# Reading a minibinder interface on a Burkholderiaceae calcium binding protein

Target, a calcium binding protein from Burkholderiaceae: MAKPRIDAKREHRIEMEVVVDAYTEEERAMSWYCYLEEQLSFPFEAGIRQAMASSPLHPGEHVSVTGLAHEDLCRVGIFVWARWGQRDVVAPLAQIVPVNSDKPTRLAVADWHYWHDQGYAF

Starting minibinder, 89 residues: MTEPERQAAALREELERMAADIQLFPELRQLAERFEREFAELEAVVNDPGRAEEFRAKKLALKEMLVTIETMLPQDLAELERRRREEGQ

The site on the target combined a loop from Ala53 to Pro56, a hydrophobic patch of Val76, Phe79, Trp81, Val89 and Val90, and the charged strand residues Arg87 and Asp88. The binder laid helix 3 across the patch, while helix 2 met the loop and Arg87.

All structures and outcomes here were computed and would need confirming by experiment. Each variant was built on the running best, initially the starting design, and its substitutions were carried forward only if it ranked higher.

## Helix 3 and the loop beyond it

Thr68→Trp with Asp76→Glu was compared with the starting design, and its predicted binding was about the same. In helix 3, Thr68 had hydrogen bonded to the backbone of target Ser54 and touched Val90. Tryptophan bonded to the Val90 backbone instead and reached target Pro56. In the following loop, Glu76 lost the salt bridge that Asp76 had made with target Arg87, and binder Leu31 and Arg34 both let go of target Ser55. Gains and losses may have cancelled, and neither substitution was kept.

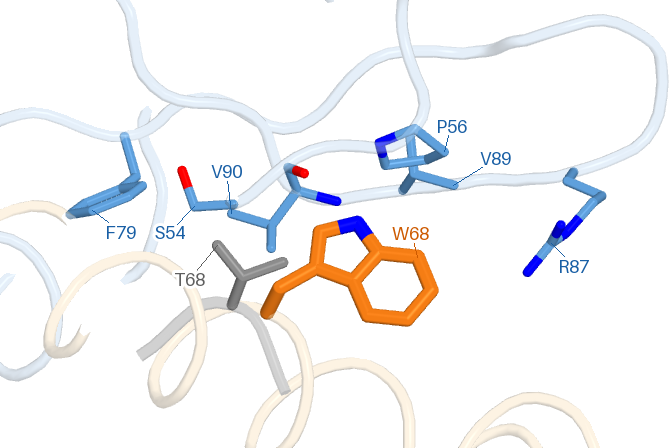
Thr68→Trp, with the old side chain in gray, the new one in orange, and target residues including Ser54, Pro56 and Val90 in blue. The close-ups each come from a single predicted structure, whose polar contacts are dashed; only those that persist from model to model count as bonds in the text.

The binder with Gln75→Arg was expected to bind more avidly than the running best. Glutamine at this loop position had rested against target Trp81. Arginine kept that contact and added a salt bridge to target Asp88, probably because its long chain can lie along a ring while delivering a positive charge beyond it. This became the running best.

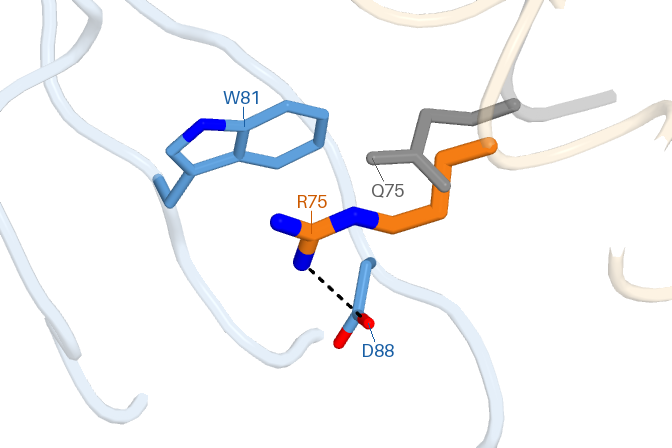
Gln75→Arg beside target Trp81 and Asp88.

Glu64→Asp left the running best far ahead in predicted binding. From helix 3, glutamate had touched both target Val76 and Phe79, whereas aspartate, a methylene shorter, reached only Phe79. The shorter chain may also have held its charge uncomfortably close to the hydrophobic surface.

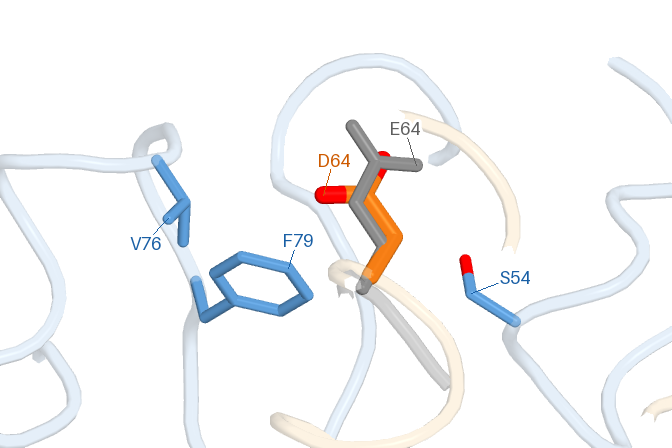
Glu64→Asp with target Ser54, Val76 and Phe79.

## Helix 2 and the charged edge

Together, Glu27→Tyr, Leu31→Phe, Glu64→Gly and Arg75→Ala produced weaker modelled binding. In helix 2, Tyr27 lay against target Pro56 and Arg87 but could not keep the salt bridge to Arg87, and Phe31 spread along the target loop. Gly64 only grazed the patch, while Ala75 lost target Trp81 and Asp88. Removing salt bridges plausibly hurt, though no single substitution could be blamed.

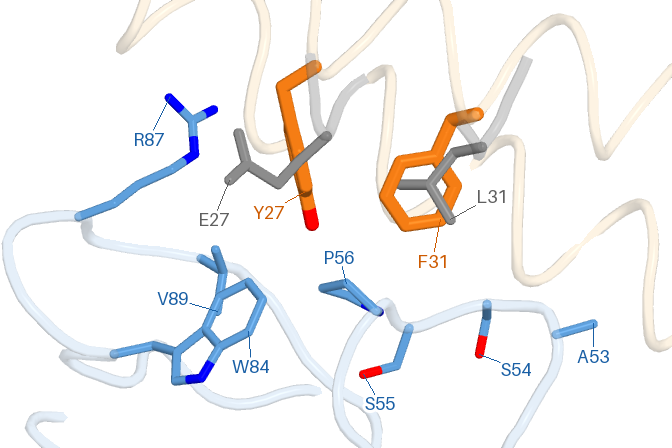
Leu31→Phe and Glu27→Tyr near the target's Ala53 to Pro56 loop, Trp84 and Arg87.

Made alone, Leu31→Phe was predicted to compromise binding. Leucine had touched target Ser55, and the ring added Ser54 and Pro56. Other contacts shifted too: binder Val67 left target Val76, and binder Asp76 lost its salt bridge to target Arg87. The bulkier residue may have changed how the binder sat, so more local contact did not mean a better interface.

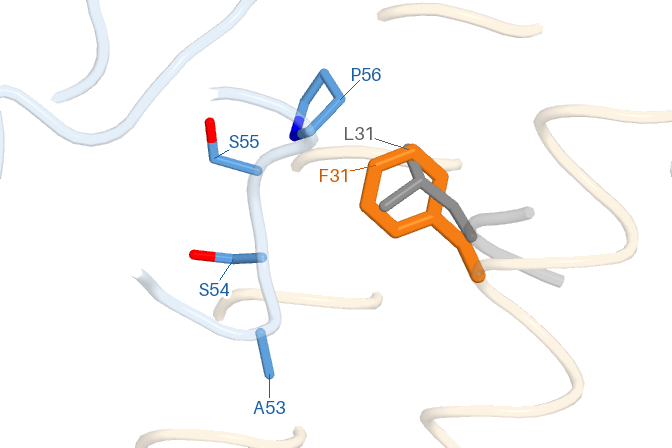
Leu31→Phe against target Ala53, Ser54, Ser55 and Pro56.

Arg34→Tyr was flagged for a large predicted loss of affinity. This helix 2 arginine had hydrogen bonded to the backbone of target Ala53 and Ser55. The variant could not be placed reliably on the target, so its contacts were unknown. A flexible guanidinium-tipped chain suits a loop's exposed carbonyls, and a rigid phenol was presumably a poor replacement.

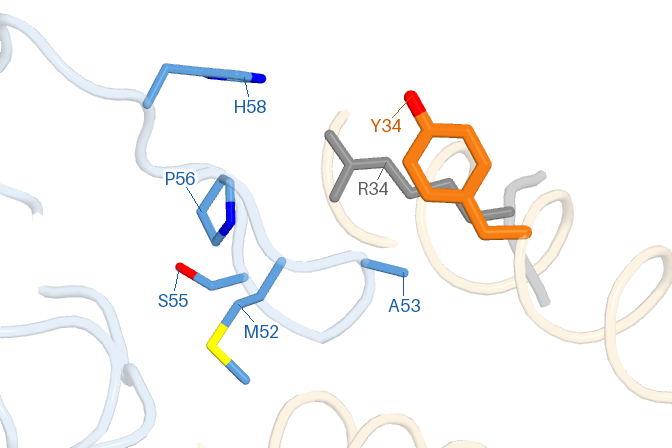
Arg34→Tyr near target Met52, Ala53 and Ser55.

Met72→Glu with Arg75→Trp was weighed against the running best, and its computed binding was worse. Glu72 in helix 3 retained methionine's contacts with target Val89 and Val90, adding Trp81 and a hydrogen bond to the Val90 backbone. Trp75 still touched target Trp81 but could not pair with Asp88, and binder Glu27 lost its salt bridge to target Arg87. Those losses, along with lost contacts at target Ser55, may have outweighed the new bond.

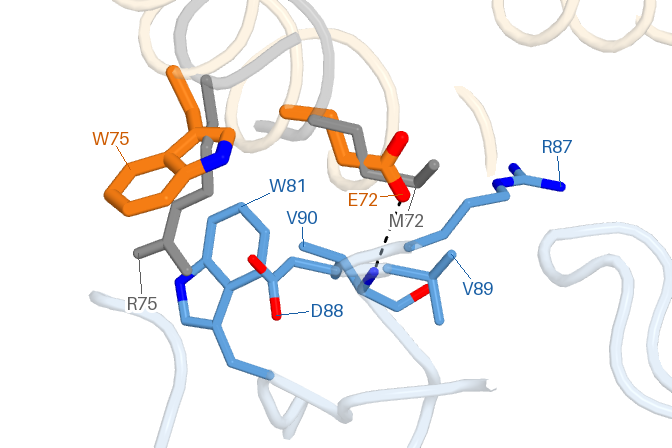
Met72→Glu and Arg75→Trp with target Trp81, Asp88, Val89 and Val90.

With Leu28→Ala and Arg75→Val, the binder was expected to bind far less avidly, and no dependable binding arrangement emerged. Valine lacks the reach and charge to pair with target Asp88. Leu28 had only brushed target Arg87, but it might have supported helix 2 within the binder. The two effects could not be separated.

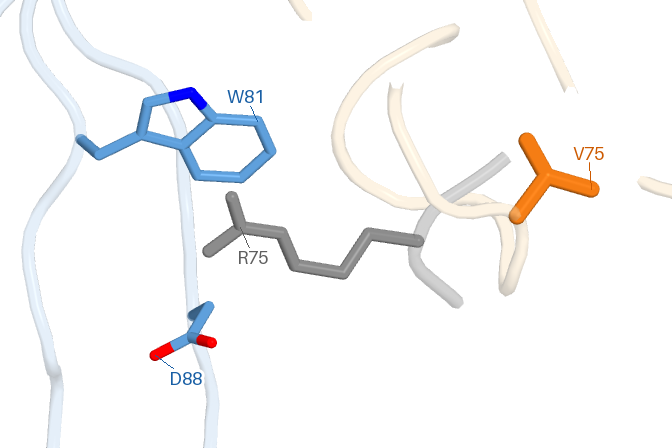
Arg75→Val near target Trp81 and Asp88, with the variant superimposed on the earlier design's pose.

Against Glu27→Asn, the running best remained the better predicted binder. Glutamate had leaned on target Arg87 and formed a salt bridge with it, while the shorter, neutral asparagine hardly reached it. Binder Leu31 also lost target Ser55. This suggested that the charge pair was worth keeping.

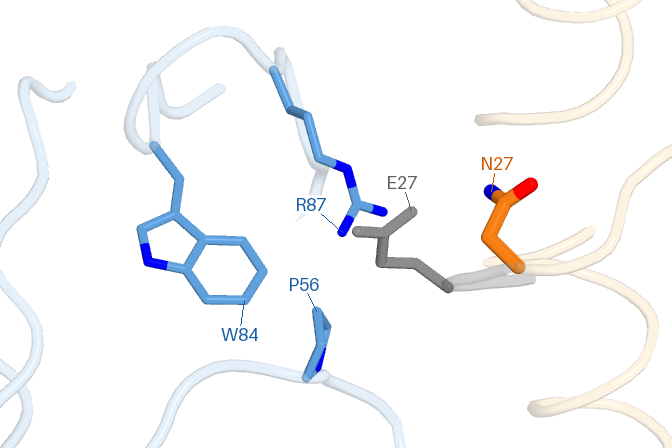
Glu27→Asn beside target Pro56, Trp84 and Arg87.

## Helix 3 over the hydrophobic patch

The combination of Leu24→Asp, Leu60→Arg, Glu64→Arg and Thr71→Ser gave much weaker modelled binding and no trustworthy complex. Leu24 in helix 1 had made no lasting target contact, and Leu60 had only skimmed target Val76. Glu64 had covered target Val76 and Phe79, and Thr71 had met target Leu73, Trp81 and Val90. New charges could have disturbed either the interface or the binder's fold, but the cause remained unresolved.

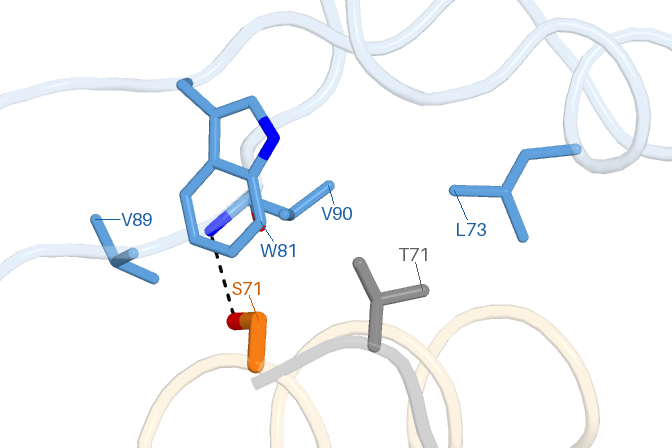
Thr71→Ser among target Leu73, Trp81, Val89 and Val90.

Making Glu27→Asp, Met65→Phe, Val67→Asn and Thr71→Leu together was predicted to compromise binding severely. Again, the binder's placement was uncertain. The set shortened the partner of target Arg87, put a ring where methionine had met target Ala53 and Ser54, and enlarged binder position 71. It also put an amide where valine had covered target Leu73, Val76 and Phe79. Any of these could have contributed.

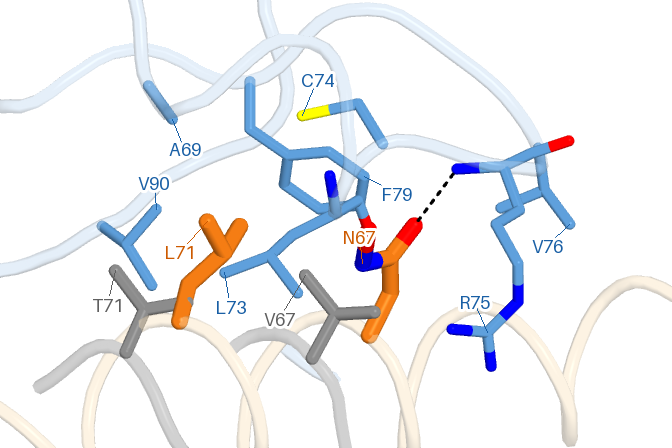
Thr71→Leu and Val67→Asn with target Leu73, Val76, Phe79 and Val90.

Thr68→Val was flagged for a predicted gain in affinity. Valine is about the size of threonine, with a methyl in place of the hydroxyl. It gave up the hydrogen bond to the backbone of target Ser54, stayed in contact with that residue, and gained Phe79 and Val90. Nonpolar packing apparently repaid the lost bond. Val68 joined binder Arg75 in the running best.

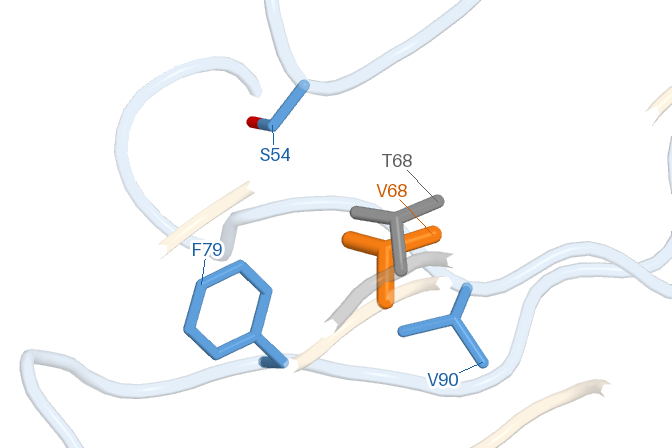
Thr68→Val with target Ser54, Phe79 and Val90.

Glu70→Ala was assessed next, and its predicted binding was roughly equivalent. Alanine removed a salt bridge between helix 3 and the target's own Arg75. Such pairs can be worth little when water solvates both partners well, which may have applied here. The running best kept Glu70.

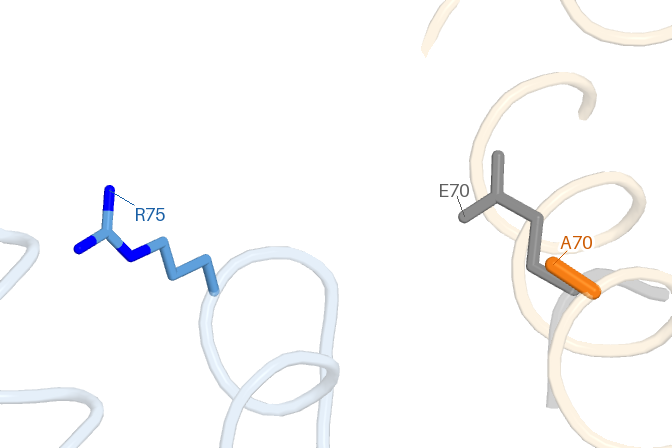
Glu70→Ala opposite target Arg75.

Glu64→Asp, now on the Val68 background, was expected to make the binder less avid. As before, aspartate held on to target Phe79 and lost Val76. The penalty was plain rather than large this time, but its direction was unchanged.

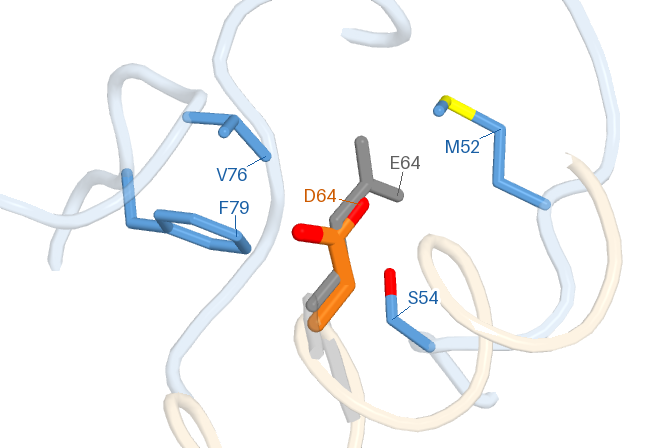
Glu64→Asp near target Met52, Ser54, Val76 and Phe79.

Val68→Leu left the running best much the stronger predicted binder. Valine had fitted against target Ser54, Phe79 and Val90, whereas leucine yielded no convincing docked structure. Size alone was an unlikely explanation, since tryptophan had been tolerated here alongside Asp76→Glu. Shape may have mattered, with leucine offering neither valine's compact branching nor tryptophan's alternative hydrogen bond.

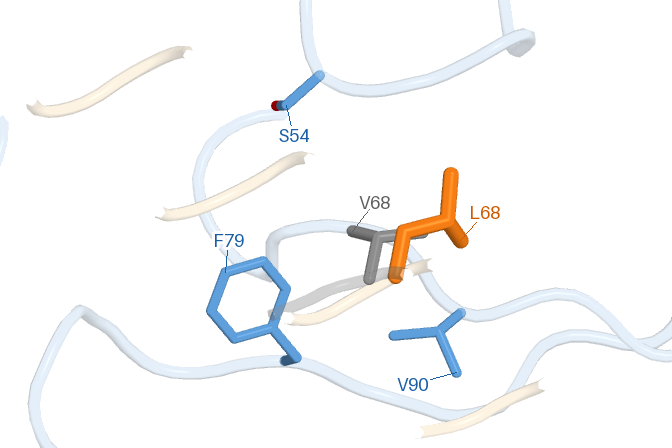
Val68→Leu beside target Ser54, Phe79 and Val90.

Lys63→Gln with Thr71→Gly produced tighter modelled binding. In helix 3, Gln63 touched target Val76 as lysine had, while glycine surrendered most of threonine's contact with target Trp81 and Val90. Elsewhere, binder Val67 and Glu70 gained target Leu73, and binder Glu14 formed a salt bridge with target Arg75, although binder Met72 and Arg75 left target Trp81. Removing a side chain may have let the helix settle differently, but neither substitution was tested alone. Both were carried forward.

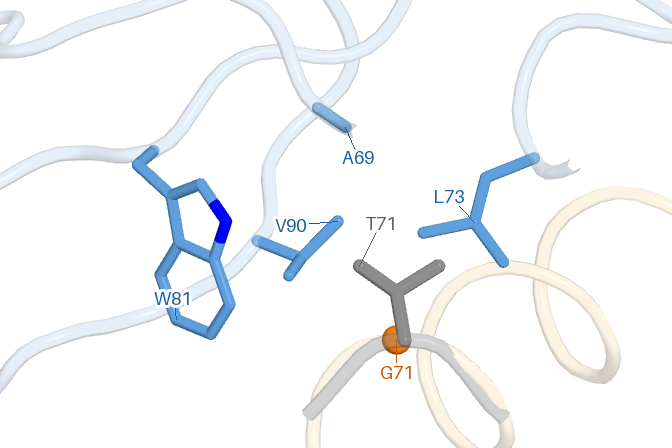
Thr71→Gly facing target Ala69, Leu73, Trp81 and Val90.

Introducing Glu64→Asn, Met65→Gln, Val68→Thr and Met72→Ser was predicted to improve binding. Asn64 kept target Phe79, by then glutamate's only packing partner, and Gln65 kept target Ser54 but lost Ala53. Thr68 traded contact with target Phe79 and Val90 for its earlier bond to the Ser54 backbone. Ser72 still touched target Val89, replaced packing against Val90 with a hydrogen bond to its backbone, and made a backbone hydrogen bond to target Arg87.

Binder Phe25 also gained target Arg87, and binder Glu27 gained target Pro56 and Trp84. Smaller polar residues may have allowed a closer approach to the target's backbone. All four substitutions were kept, and their joint success did not show that threonine alone would beat valine here.

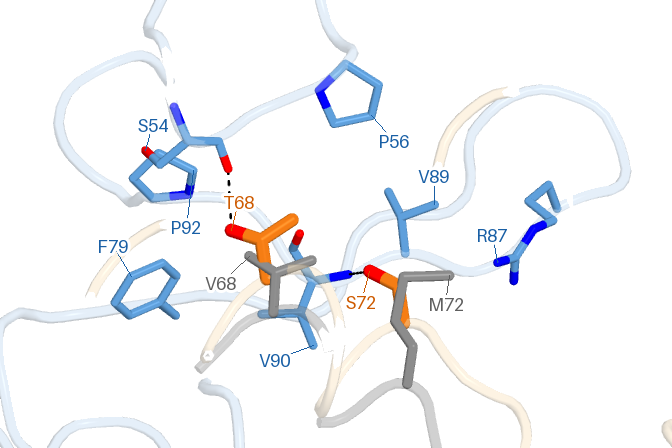
Val68→Thr and Met72→Ser with target Ser54, Phe79, Arg87, Val89 and Val90.

## The whole interface

That last variant was the best overall, with a confidently modelled interface and far better predicted binding than the start. It carried Lys63→Gln, Glu64→Asn, Met65→Gln, Thr71→Gly, Met72→Ser and Gln75→Arg, with position 68 back at threonine.

Final sequence: MTEPERQAAALREELERMAADIQLFPELRQLAERFEREFAELEAVVNDPGRAEEFRAKKLALQNQLVTIEGSLPRDLAELERRRREEGQ

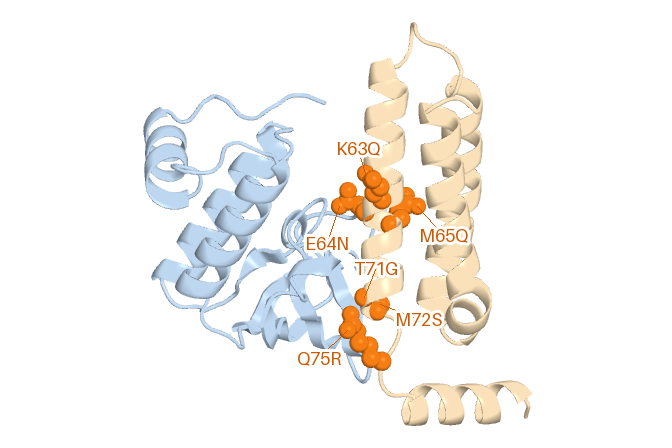
The final complex, with the target in pale blue, the binder in pale orange, and side chains that differ from the start as orange spheres.

The predictions favored a helix lying across the target's hydrophobic patch, with nonpolar binder Leu60 and Val67 covering it and polar groups meeting the nearby backbone. Binder position 68 suited compact, β-branched valine or threonine. Small residues at 71 and 72, with a hydrogen bonding serine at 72, and amides at 63 to 65 did well, though only tested in combinations.

Around that helix, the predictions favored binder Glu27 opposite target Arg87, Leu31 and Arg34 against the target loop, and arginine at binder position 75. That arginine first helped while pairing with target Asp88, although the pair was absent from the final contacts. Binder Glu70 appeared dispensable when tested. The clearest things to avoid in the binder were asparagine at 27, aromatic replacements at 31 or 34, aspartate at 64 and leucine at 68.